# Reading a nanobody interface on a DUF3828 domain protein, one variant at a time

The target is a DUF3828 domain-containing protein from Rhodobacterales, and the binder is a nanobody.

Target sequence: MKYSPIALSLFFWGSLGLGTANAQGVMFEYFATLSPRDTYSSEGVALNSVCAIVQQDRANVHRFGNPDGEEPDPFFTTSERRAMIQGKCDYDRTHHTVDRIRNRVIGFVFVRVYGSGGQVSRVEIQEAAG

Starting binder sequence: QVQLVETGGGLVQPGGSLRLSCTASGFTDSVGYFTWYRQAPGKQRELVAVIRIQTGFQNYTDSVRGRFTISRDNTKNMVYLQMNSLKPEDTAVYYCNVIGDDSWGQGTQVTVSS

Folding the sequences together gives this model.
Amino acid sequence: MKYSPIALSLFFWGSLGLGTANAQGVMFEYFATLSPRDTYSSEGVALNSVCAIVQQDRANVHRFGNPDGEEPDPFFTTSERRAMIQGKCDYDRTHHTVDRIRNRVIGFVFVRVYGSGGQVSRVEIQEAAG
Amino acid sequence: QVQLVETGGGLVQPGGSLRLSCTASGFTDSVGYFTWYRQAPGKQRELVAVIRIQTGFQNYTDSVRGRFTISRDNTKNMVYLQMNSLKPEDTAVYYCNVIGDDSWGQGTQVTVSS
């Protein structure tokens, strides 16, 4: 379910900075499996950030045959749109690391993408293990 | 607040089958994903299966892929876990949950033992 105009009616709740980035609205959500395959670019170069891995995961889903059988999202279908992920990721940096993904220690994530007007403002990444 | 009740656990021999049920109440249109987790004594709770309610898209942890099937019945607000070819390592308390919800039910015990 998309987050709706209700967030606009609650606009002033967000002005206090109490986790109300949702005032920008959630564009969409998806469930992803970050795998060792996602830790290398399409040219085989090792990726050194979780945000780059999240971007590569969407490329593997949308362009390279979805080899991990993941849920598609409605937006990251082109390289231009996937590039909007860069610099926008919000995650627990002490828990989600490149080495943990590469070694299969973590993988299942819930991703929530914020923005409006076809622009991405934040990509929230949460481990689905709870 | 979503309220989730797990049923269908029990004692079964290796190779057997069980079907777990999760009855959901109090949910809103914002409920997007249902999950099954399990927790064996002394271990962390781990994800088993996930289903997206609106589309039926599903995924599984590798240790159960091909043996377990998550499914839903929107007409009855129910989610199921069909568990086939059960192994002793599947022994755990099984919980259903909604991604992002901190509330947990009592779970249902599954014991696989000869």

Structures and outcomes alike are computed: each verdict sums up how a prediction model sees the interface, and nothing here was measured in a lab. Residue numbers simply count along each chain.

## CDR2 against the strand and the acidic loop

Q: Say what p.Val50Gly and p.Asn59Leu, both in CDR2, do to the interaction with the target.

A: They loosen it, in the model's prediction. In the starting design, the binder's Val50 packs on the target's Phe31, and the binder's Asn59 hydrogen-bonds to the target's Thr33. With both changes the model finds no placement it trusts, so the new contacts can't be read. Glycine has no side chain to cover Phe31, and leucine cannot hydrogen-bond through its side chain; either loss may contribute. The starting design stays the best so far.

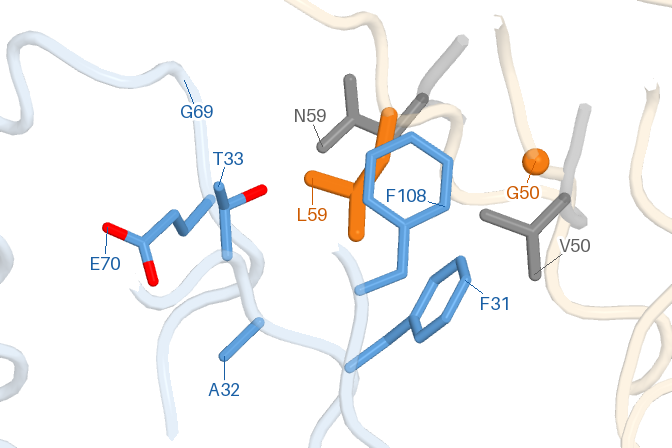
Close-up of p.Val50Gly and p.Asn59Leu near the target's Phe31, Thr33 and Phe108, with old side chains gray, new ones orange and target residues blue. Here and below, any dashes link polar atoms that lie close in one sampled model; only those that persist from model to model count as bonds in the text.

Q: Does adding p.Thr55Arg and p.Phe57Tyr, also in CDR2, compromise binding relative to the best design so far?

A: Yes, and the predicted loss is large. Before the changes, Phe57 packs on the target's Glu70 and Glu71, while Thr55 only grazes Glu71. Afterward the binding pose is too uncertain to interpret. The old contacts don't explain this: tyrosine keeps an aromatic ring, and a positive arginine near acidic residues looks reasonable on charge alone. The starting design remains the reference.

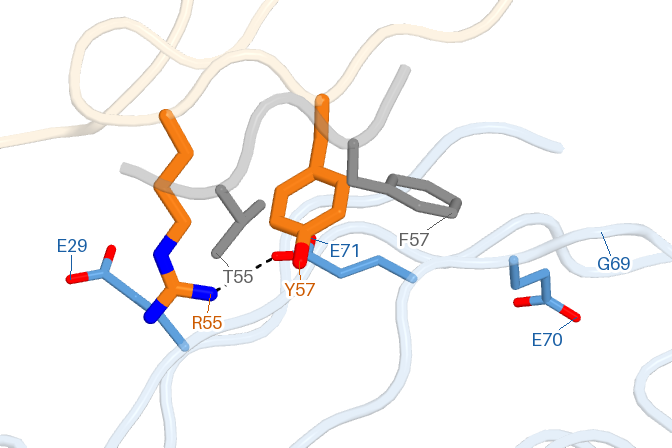
Close-up of p.Phe57Tyr and p.Thr55Arg beside the target's Glu70 and Glu71.

## Arg52 and the start of CDR1

Q: What would you expect if p.Ser30Asn in CDR1 and p.Arg52Ile in CDR2 were applied to the binder and then tested against the target?

A: Expect much weaker binding, according to the prediction. Ser30 has no steady contact with the target, but Arg52 does two jobs: its side chain hydrogen-bonds to the backbone of the target's Glu29, and it forms a salt bridge with the target's Glu71. Isoleucine is uncharged and can do neither, which probably matters here. The variant has no reliable pose, and neither change is kept.

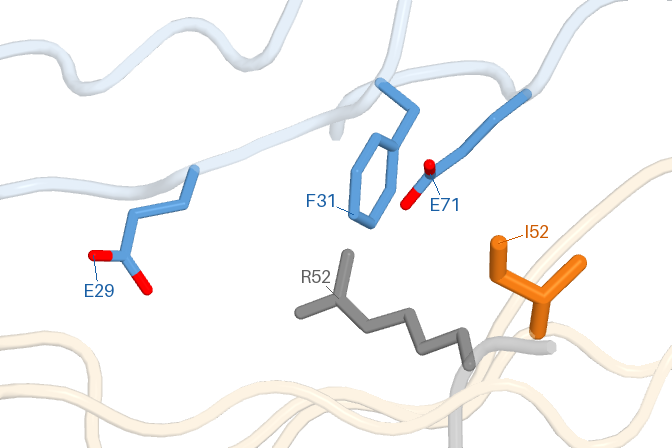
Close-up of p.Arg52Ile near the target's Glu29, Phe31 and Glu71.

Q: Does combining p.Asp29Tyr in CDR1 with p.Arg52Glu in CDR2 leave binding unchanged?

A: No, predicted binding goes down, and far down. Asp29 makes no steady contact in the best design so far, whereas Arg52 pairs with the target's Glu71 and reaches the backbone of Glu29. A glutamate there would put a negative charge where a positive one had met an acidic residue, so repulsion is a likely factor. Again the model cannot settle on a pose, and the starting design carries on unchanged.

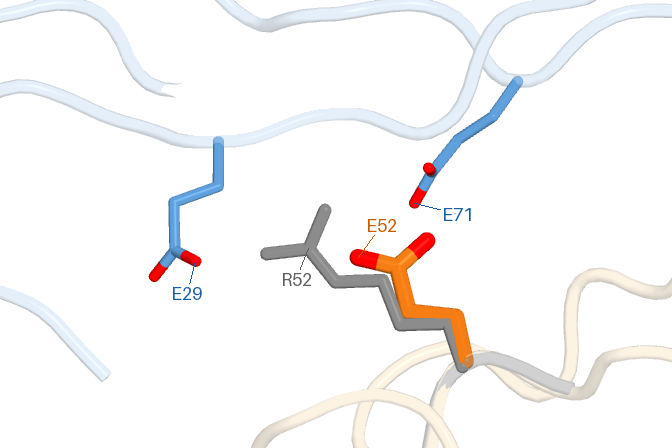
Close-up of p.Arg52Glu, laid onto the earlier design's pose, with the target's Glu29 and Glu71.

## Positions 50 and 57, with their neighbors

Q: Say what p.Val50Phe and p.Phe57Trp, together in CDR2, do to the interaction with the target.

A: They tighten it, by a wide margin in the prediction. Phe50 still packs on the target's Phe31 and now reaches Phe108 as well. Trp57 keeps the contacts with Glu70 and Glu71 that Phe57 had. Nearby, the binder's Leu47 gains packing on the target's Ala128, and Asn59 trades its hydrogen bond with Thr33 for packing on Phe108. Tyr33 no longer packs on Glu71, though it still hydrogen-bonds to it. More aromatic surface against the target is a plausible reason, but the pair can't be split. Both changes are carried forward.

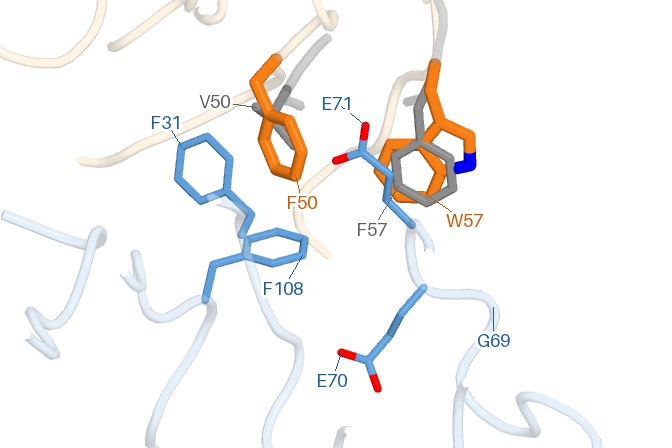
Close-up of p.Val50Phe and p.Phe57Trp with the target's Phe31, Glu70, Glu71 and Phe108.

Q: Does applying p.Tyr33Phe in CDR1 along with p.Phe50Leu in CDR2 compromise binding relative to the best design so far?

A: Yes, the model predicts a large loss. Phe33 keeps packing on the target's Tyr30, Phe31 and Phe110, and also packs on Glu71. What disappears are Tyr33's hydrogen bonds to the backbone of Phe31 and to Glu71, since phenylalanine lacks the hydroxyl; that may be part of the cost. Leu50 still touches Phe31 but swaps Phe108 for Phe110, and Leu47 and Asn59 lose their newer contacts. Tyr33 and Phe50 both stay.

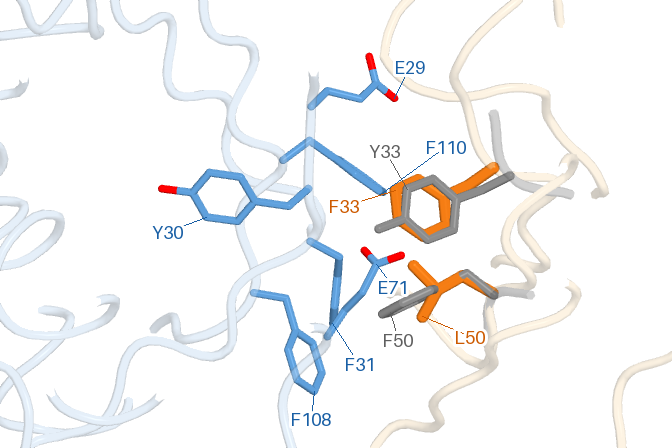
Close-up of p.Tyr33Phe and p.Phe50Leu near the target's Tyr30, Phe31, Glu71, Phe108 and Phe110.

Q: What would you expect if p.Phe50Tyr and p.Asn59Asp, both in CDR2, were applied to the binder and then tested against the target?

A: Expect weaker binding, the prediction says. Tyr50 packs on the target's Phe31 and Phe108 just as Phe50 does. Asn59, however, had packed on Phe108, and Asp59 has no steady contact. A charged side chain is a poorer partner for an aromatic ring, which may contribute. The whole pose also shifts, with Tyr33 packing on Glu71 and Trp57 on Pro72, so the cause stays unclear. The best design so far keeps Phe50 and Asn59.

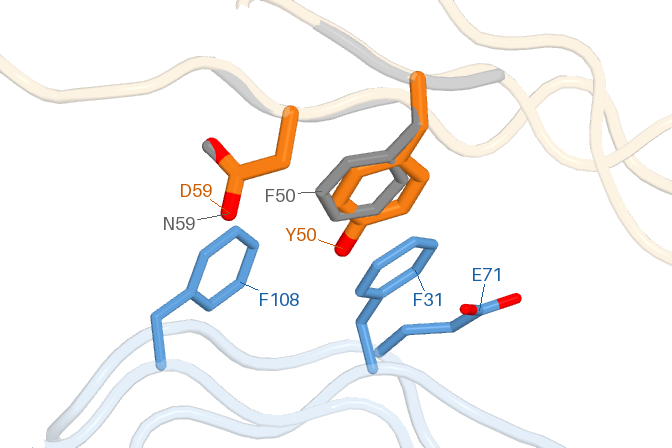
Close-up of p.Phe50Tyr and p.Asn59Asp near the target's Phe31 and Phe108, with the old binder laid onto the new pose.

Q: Does making p.Phe50Leu and p.Trp57Thr, both in CDR2, leave binding unchanged?

A: No, predicted binding drops sharply. Phe50 covers the target's Phe31 and Phe108, and Trp57 covers Glu70 and Glu71. Both replacements are smaller and neither is aromatic, so lost packing surface is a reasonable guess. No dependable pose emerges to test it. Neither change is kept.

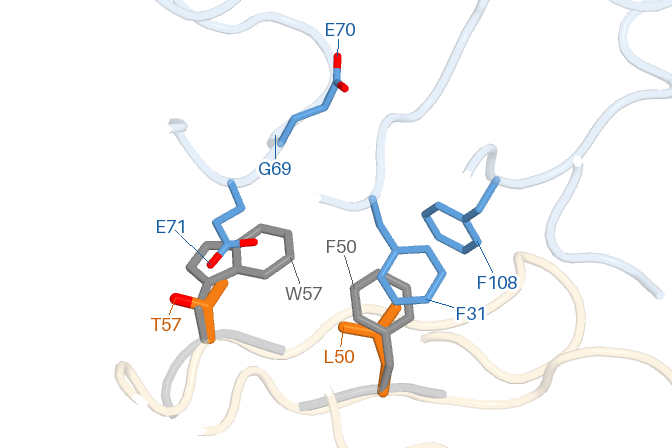
Close-up of p.Phe50Leu and p.Trp57Thr, laid onto the earlier design's pose, with the target's Phe31, Glu70, Glu71 and Phe108.

Q: Say what p.Arg52Lys and p.Trp57Arg, both in CDR2, do to the interaction with the target.

A: They loosen it severely in the prediction. Lysine keeps the positive charge that Arg52 uses against the target's Glu71, and Arg57 would bring another positive charge near Glu70 and Glu71. Extra charge evidently doesn't rescue this pair. Loss of tryptophan's broad aromatic surface may be one reason, but the model offers no clear pose. Arg52 and Trp57 remain.

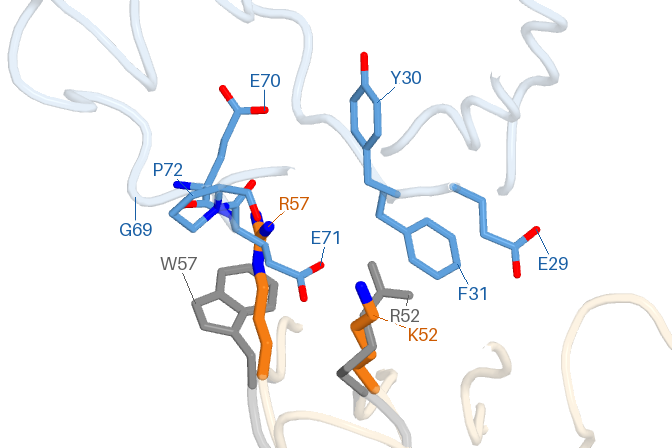
Close-up of p.Arg52Lys and p.Trp57Arg, laid onto the earlier design's pose, with the target's Glu29, Glu70 and Glu71.

Q: Does introducing p.Tyr33Arg in CDR1 and p.Thr55Gly in CDR2 compromise binding relative to the best design so far?

A: Yes, heavily, by the model's estimate. Tyr33 sits among the target's Tyr30, Phe31 and Phe110 while hydrogen-bonding to Glu71 and the backbone of Phe31. Arginine could still form hydrogen bonds, but it gives up the aromatic ring, a likely handicap among these neighbors. Thr55 barely meets Glu71 to begin with. The resulting pose is uncertain, and both original residues stay.

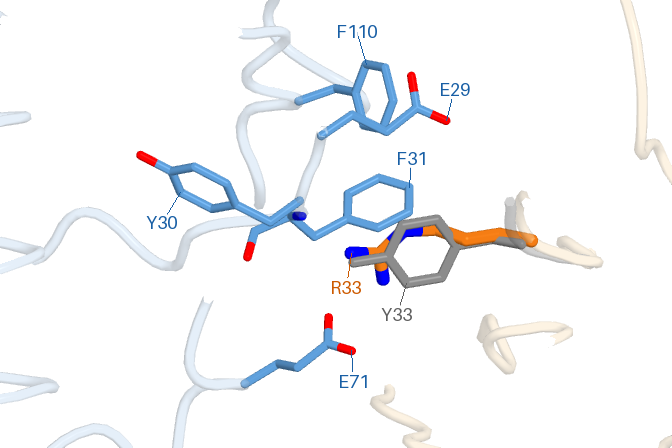
Close-up of p.Tyr33Arg, laid onto the earlier design's pose, with the target's Tyr30, Phe31, Glu71 and Phe110.

Q: What would you expect if p.Phe50Ile and p.Trp57Phe, both in CDR2, were applied to the binder and then tested against the target?

A: Expect much weaker binding, in the model's view. Ile50 still packs on the target's Phe31 but no longer on Phe108. Phe57 retains contact with Glu70 and Glu71, and Asn59 regains its hydrogen bond to Thr33. That bond doesn't make up the difference; the reduced aromatic surface may explain why. Phe50 and Trp57 carry on.

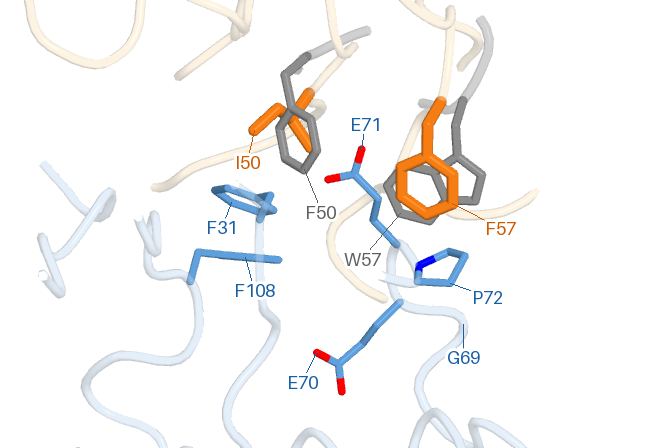
Close-up of p.Phe50Ile and p.Trp57Phe with the target's Phe31, Glu70, Glu71 and Phe108.

## CDR1 and CDR3 at the charged edge

Q: Does pairing p.Gly32Thr in CDR1 with p.Gly100Asp in CDR3 leave binding unchanged?

A: No, predicted binding goes up, plainly. Gly32 hardly meets the target's Glu29, whereas Thr32 packs on it and hydrogen-bonds to it. Gly100 has no steady contact, whereas Asp100 forms a salt bridge with the target's Arg112, a natural match of opposite charges. Arg52 also begins packing on Glu71. The two changes arrive together, so their shares are unknown. Both are carried forward.

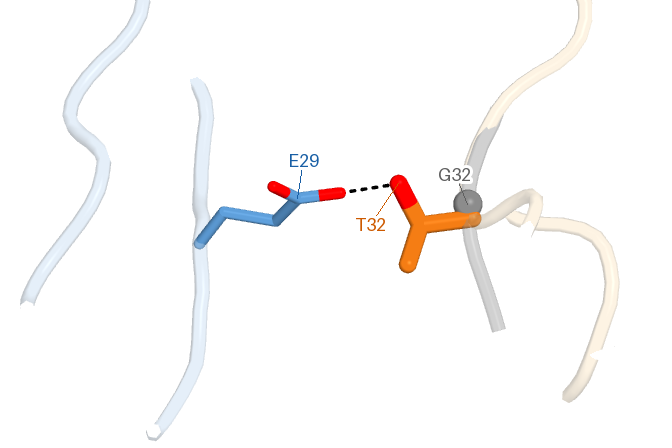
Close-up of p.Gly32Thr beside the target's Glu29.

Q: Say what p.Thr32Asp in CDR1 and p.Ile99Leu in CDR3 do to the interaction with the target.

A: They loosen it, and the predicted drop is large. Thr32 hydrogen-bonds to and packs on the target's Glu29; aspartate would bring a negative charge toward that acidic residue, a probable source of repulsion. Ile99 packs on the target's Phe31 and Phe110, and leucine is similarly greasy, so its part is harder to judge. With no trustworthy pose, both changes are dropped.

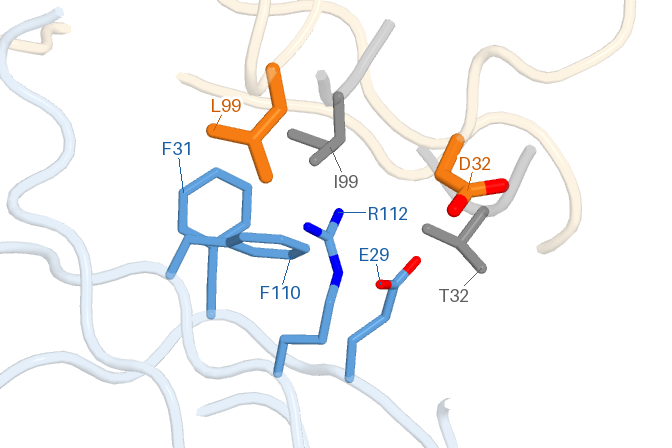
Close-up of p.Thr32Asp and p.Ile99Leu near the target's Glu29, Phe31 and Phe110.

## CDR2 and CDR3 together

Q: Does switching to p.Phe50Leu and p.Thr55Ala, both in CDR2, compromise binding relative to the best design so far?

A: Yes, by a large predicted margin. Yet Leu50 still packs on the target's Phe31 and Phe108, Ala55 gives up only a faint touch on Glu71, and Trp57 even adds packing on Pro72. The contacts don't account for so large a loss. Phe50 and Thr55 are retained.

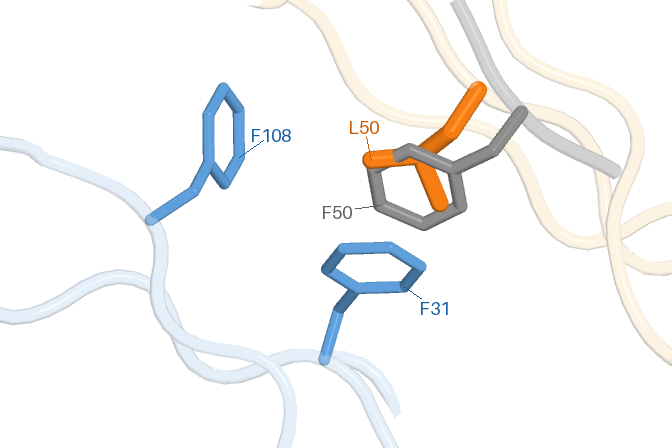
Close-up of p.Phe50Leu with the target's Phe31 and Phe108.

Q: What would you expect if p.Phe50Val in CDR2 and p.Asp100Glu in CDR3 were applied to the binder and then tested against the target?

A: Expect far weaker binding, as modelled. Val50 packs on the target's Phe31 but loses Phe108. Glu100 keeps aspartate's charge, yet instead of bridging to Arg112 it lies close to the target's Glu29, where like charges probably repel. Tyr33 gains packing on Glu71, Trp57 gains packing on Phe31, and Asn59 hydrogen-bonds to Thr33, without offsetting the loss. Phe50 and Asp100 stay.

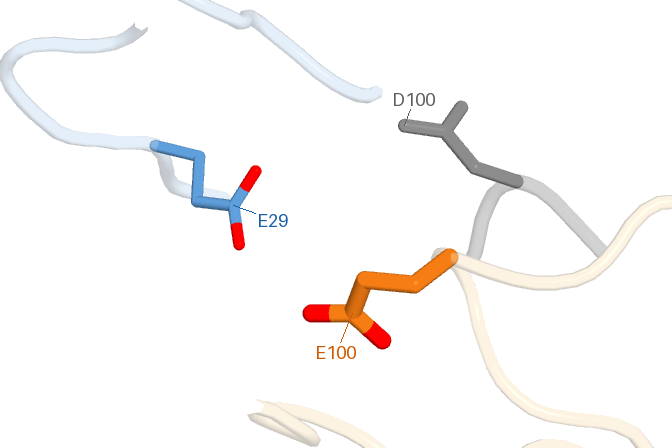
Close-up of p.Asp100Glu near the target's Glu29, with the old binder laid onto the new pose.

Q: Does bringing in p.Ile99Pro and p.Asp102Asn, both in CDR3, leave binding unchanged?

A: No, predicted binding goes up, plainly. Ile99 packs on the target's Phe31 and Phe110; Pro99 keeps only Phe110, while the binder's Thr35 in CDR1 picks up packing on Phe31. Residue 102 has no steady contact before or after. This exchange doesn't clearly explain the gain, and the changes aren't separated. Both are carried forward.

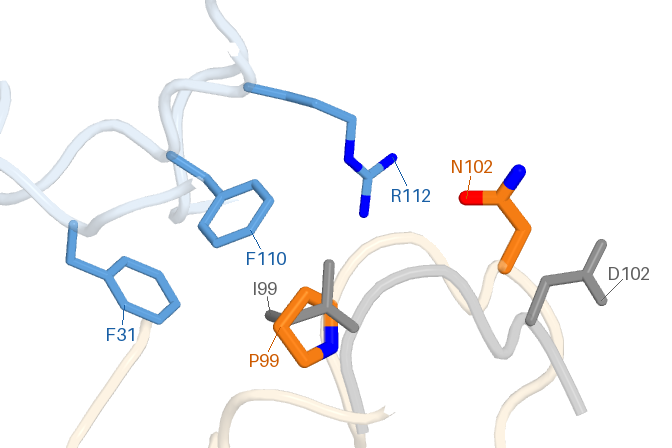
Close-up of p.Ile99Pro and p.Asp102Asn with the target's Phe31, Phe110 and Arg112.

Q: Say what p.Phe50Leu in CDR2 and p.Pro99Ala in CDR3 do to the interaction with the target.

A: They loosen it greatly, the model predicts. Leu50 still packs on the target's Phe31 and Phe108. Ala99 packs on both Phe31 and Phe110, and Asp100 adds packing on Phe110. Contact by contact, little seems missing, so the cause remains open. Phe50 and Pro99 stay.

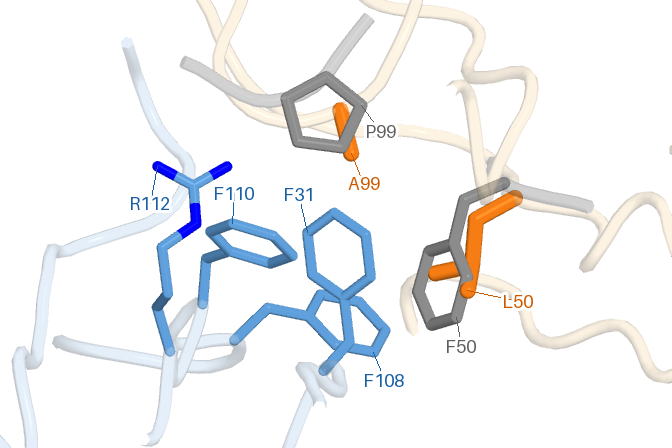
Close-up of p.Phe50Leu and p.Pro99Ala with the target's Phe31, Phe108 and Phe110.

## The whole interface

The overall best is the design carrying p.Gly32Thr, p.Val50Phe, p.Phe57Trp, p.Ile99Pro, p.Gly100Asp and p.Asp102Asn. It is predicted to bind far better than the start.

Final binder sequence: QVQLVETGGGLVQPGGSLRLSCTASGFTDSVTYFTWYRQAPGKQRELVAFIRIQTGWQNYTDSVRGRFTISRDNTKNMVYLQMNSLKPEDTAVYYCNVPDDNSWGQGTQVTVSS

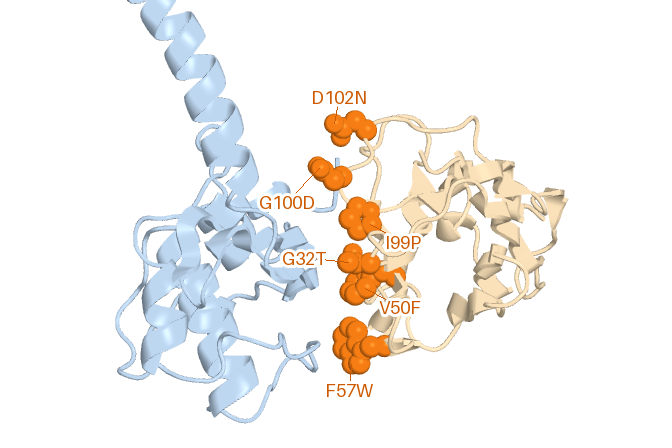
The whole final complex, with the target pale blue, the binder pale orange and the side chains that differ from the start shown as orange spheres.

What does this target want from a binder? The predictions favor an aromatic core flanked by well-placed charges. At position 50, they favor phenylalanine against the target's Phe31 and Phe108; glycine, valine, leucine, isoleucine and tyrosine all appear in weaker variants, though always beside another change. At 57, tryptophan over Glu70 and Glu71 is favored, with the same caution.

Tyrosine at 33 offers both a ring for the aromatic patch and a hydroxyl for hydrogen bonds. Arginine at 52 answers Glu71 and the backbone of Glu29; isoleucine, glutamate and lysine all accompany large predicted losses. Asparagine at 59 is favored over leucine or aspartate, again only in paired tests.

At the edge, the predictions favor threonine at 32 beside Glu29 and aspartate at 100 facing Arg112. Proline at 99 comes with a gain that its contacts don't explain. The main things to avoid are negative charges near Glu29 or Glu71 and the loss of aromatic surface at 50 and 57. Keeping a contact is no guarantee either: leucine at 50 can touch the same target residues as phenylalanine and still belong to a much weaker predicted binder.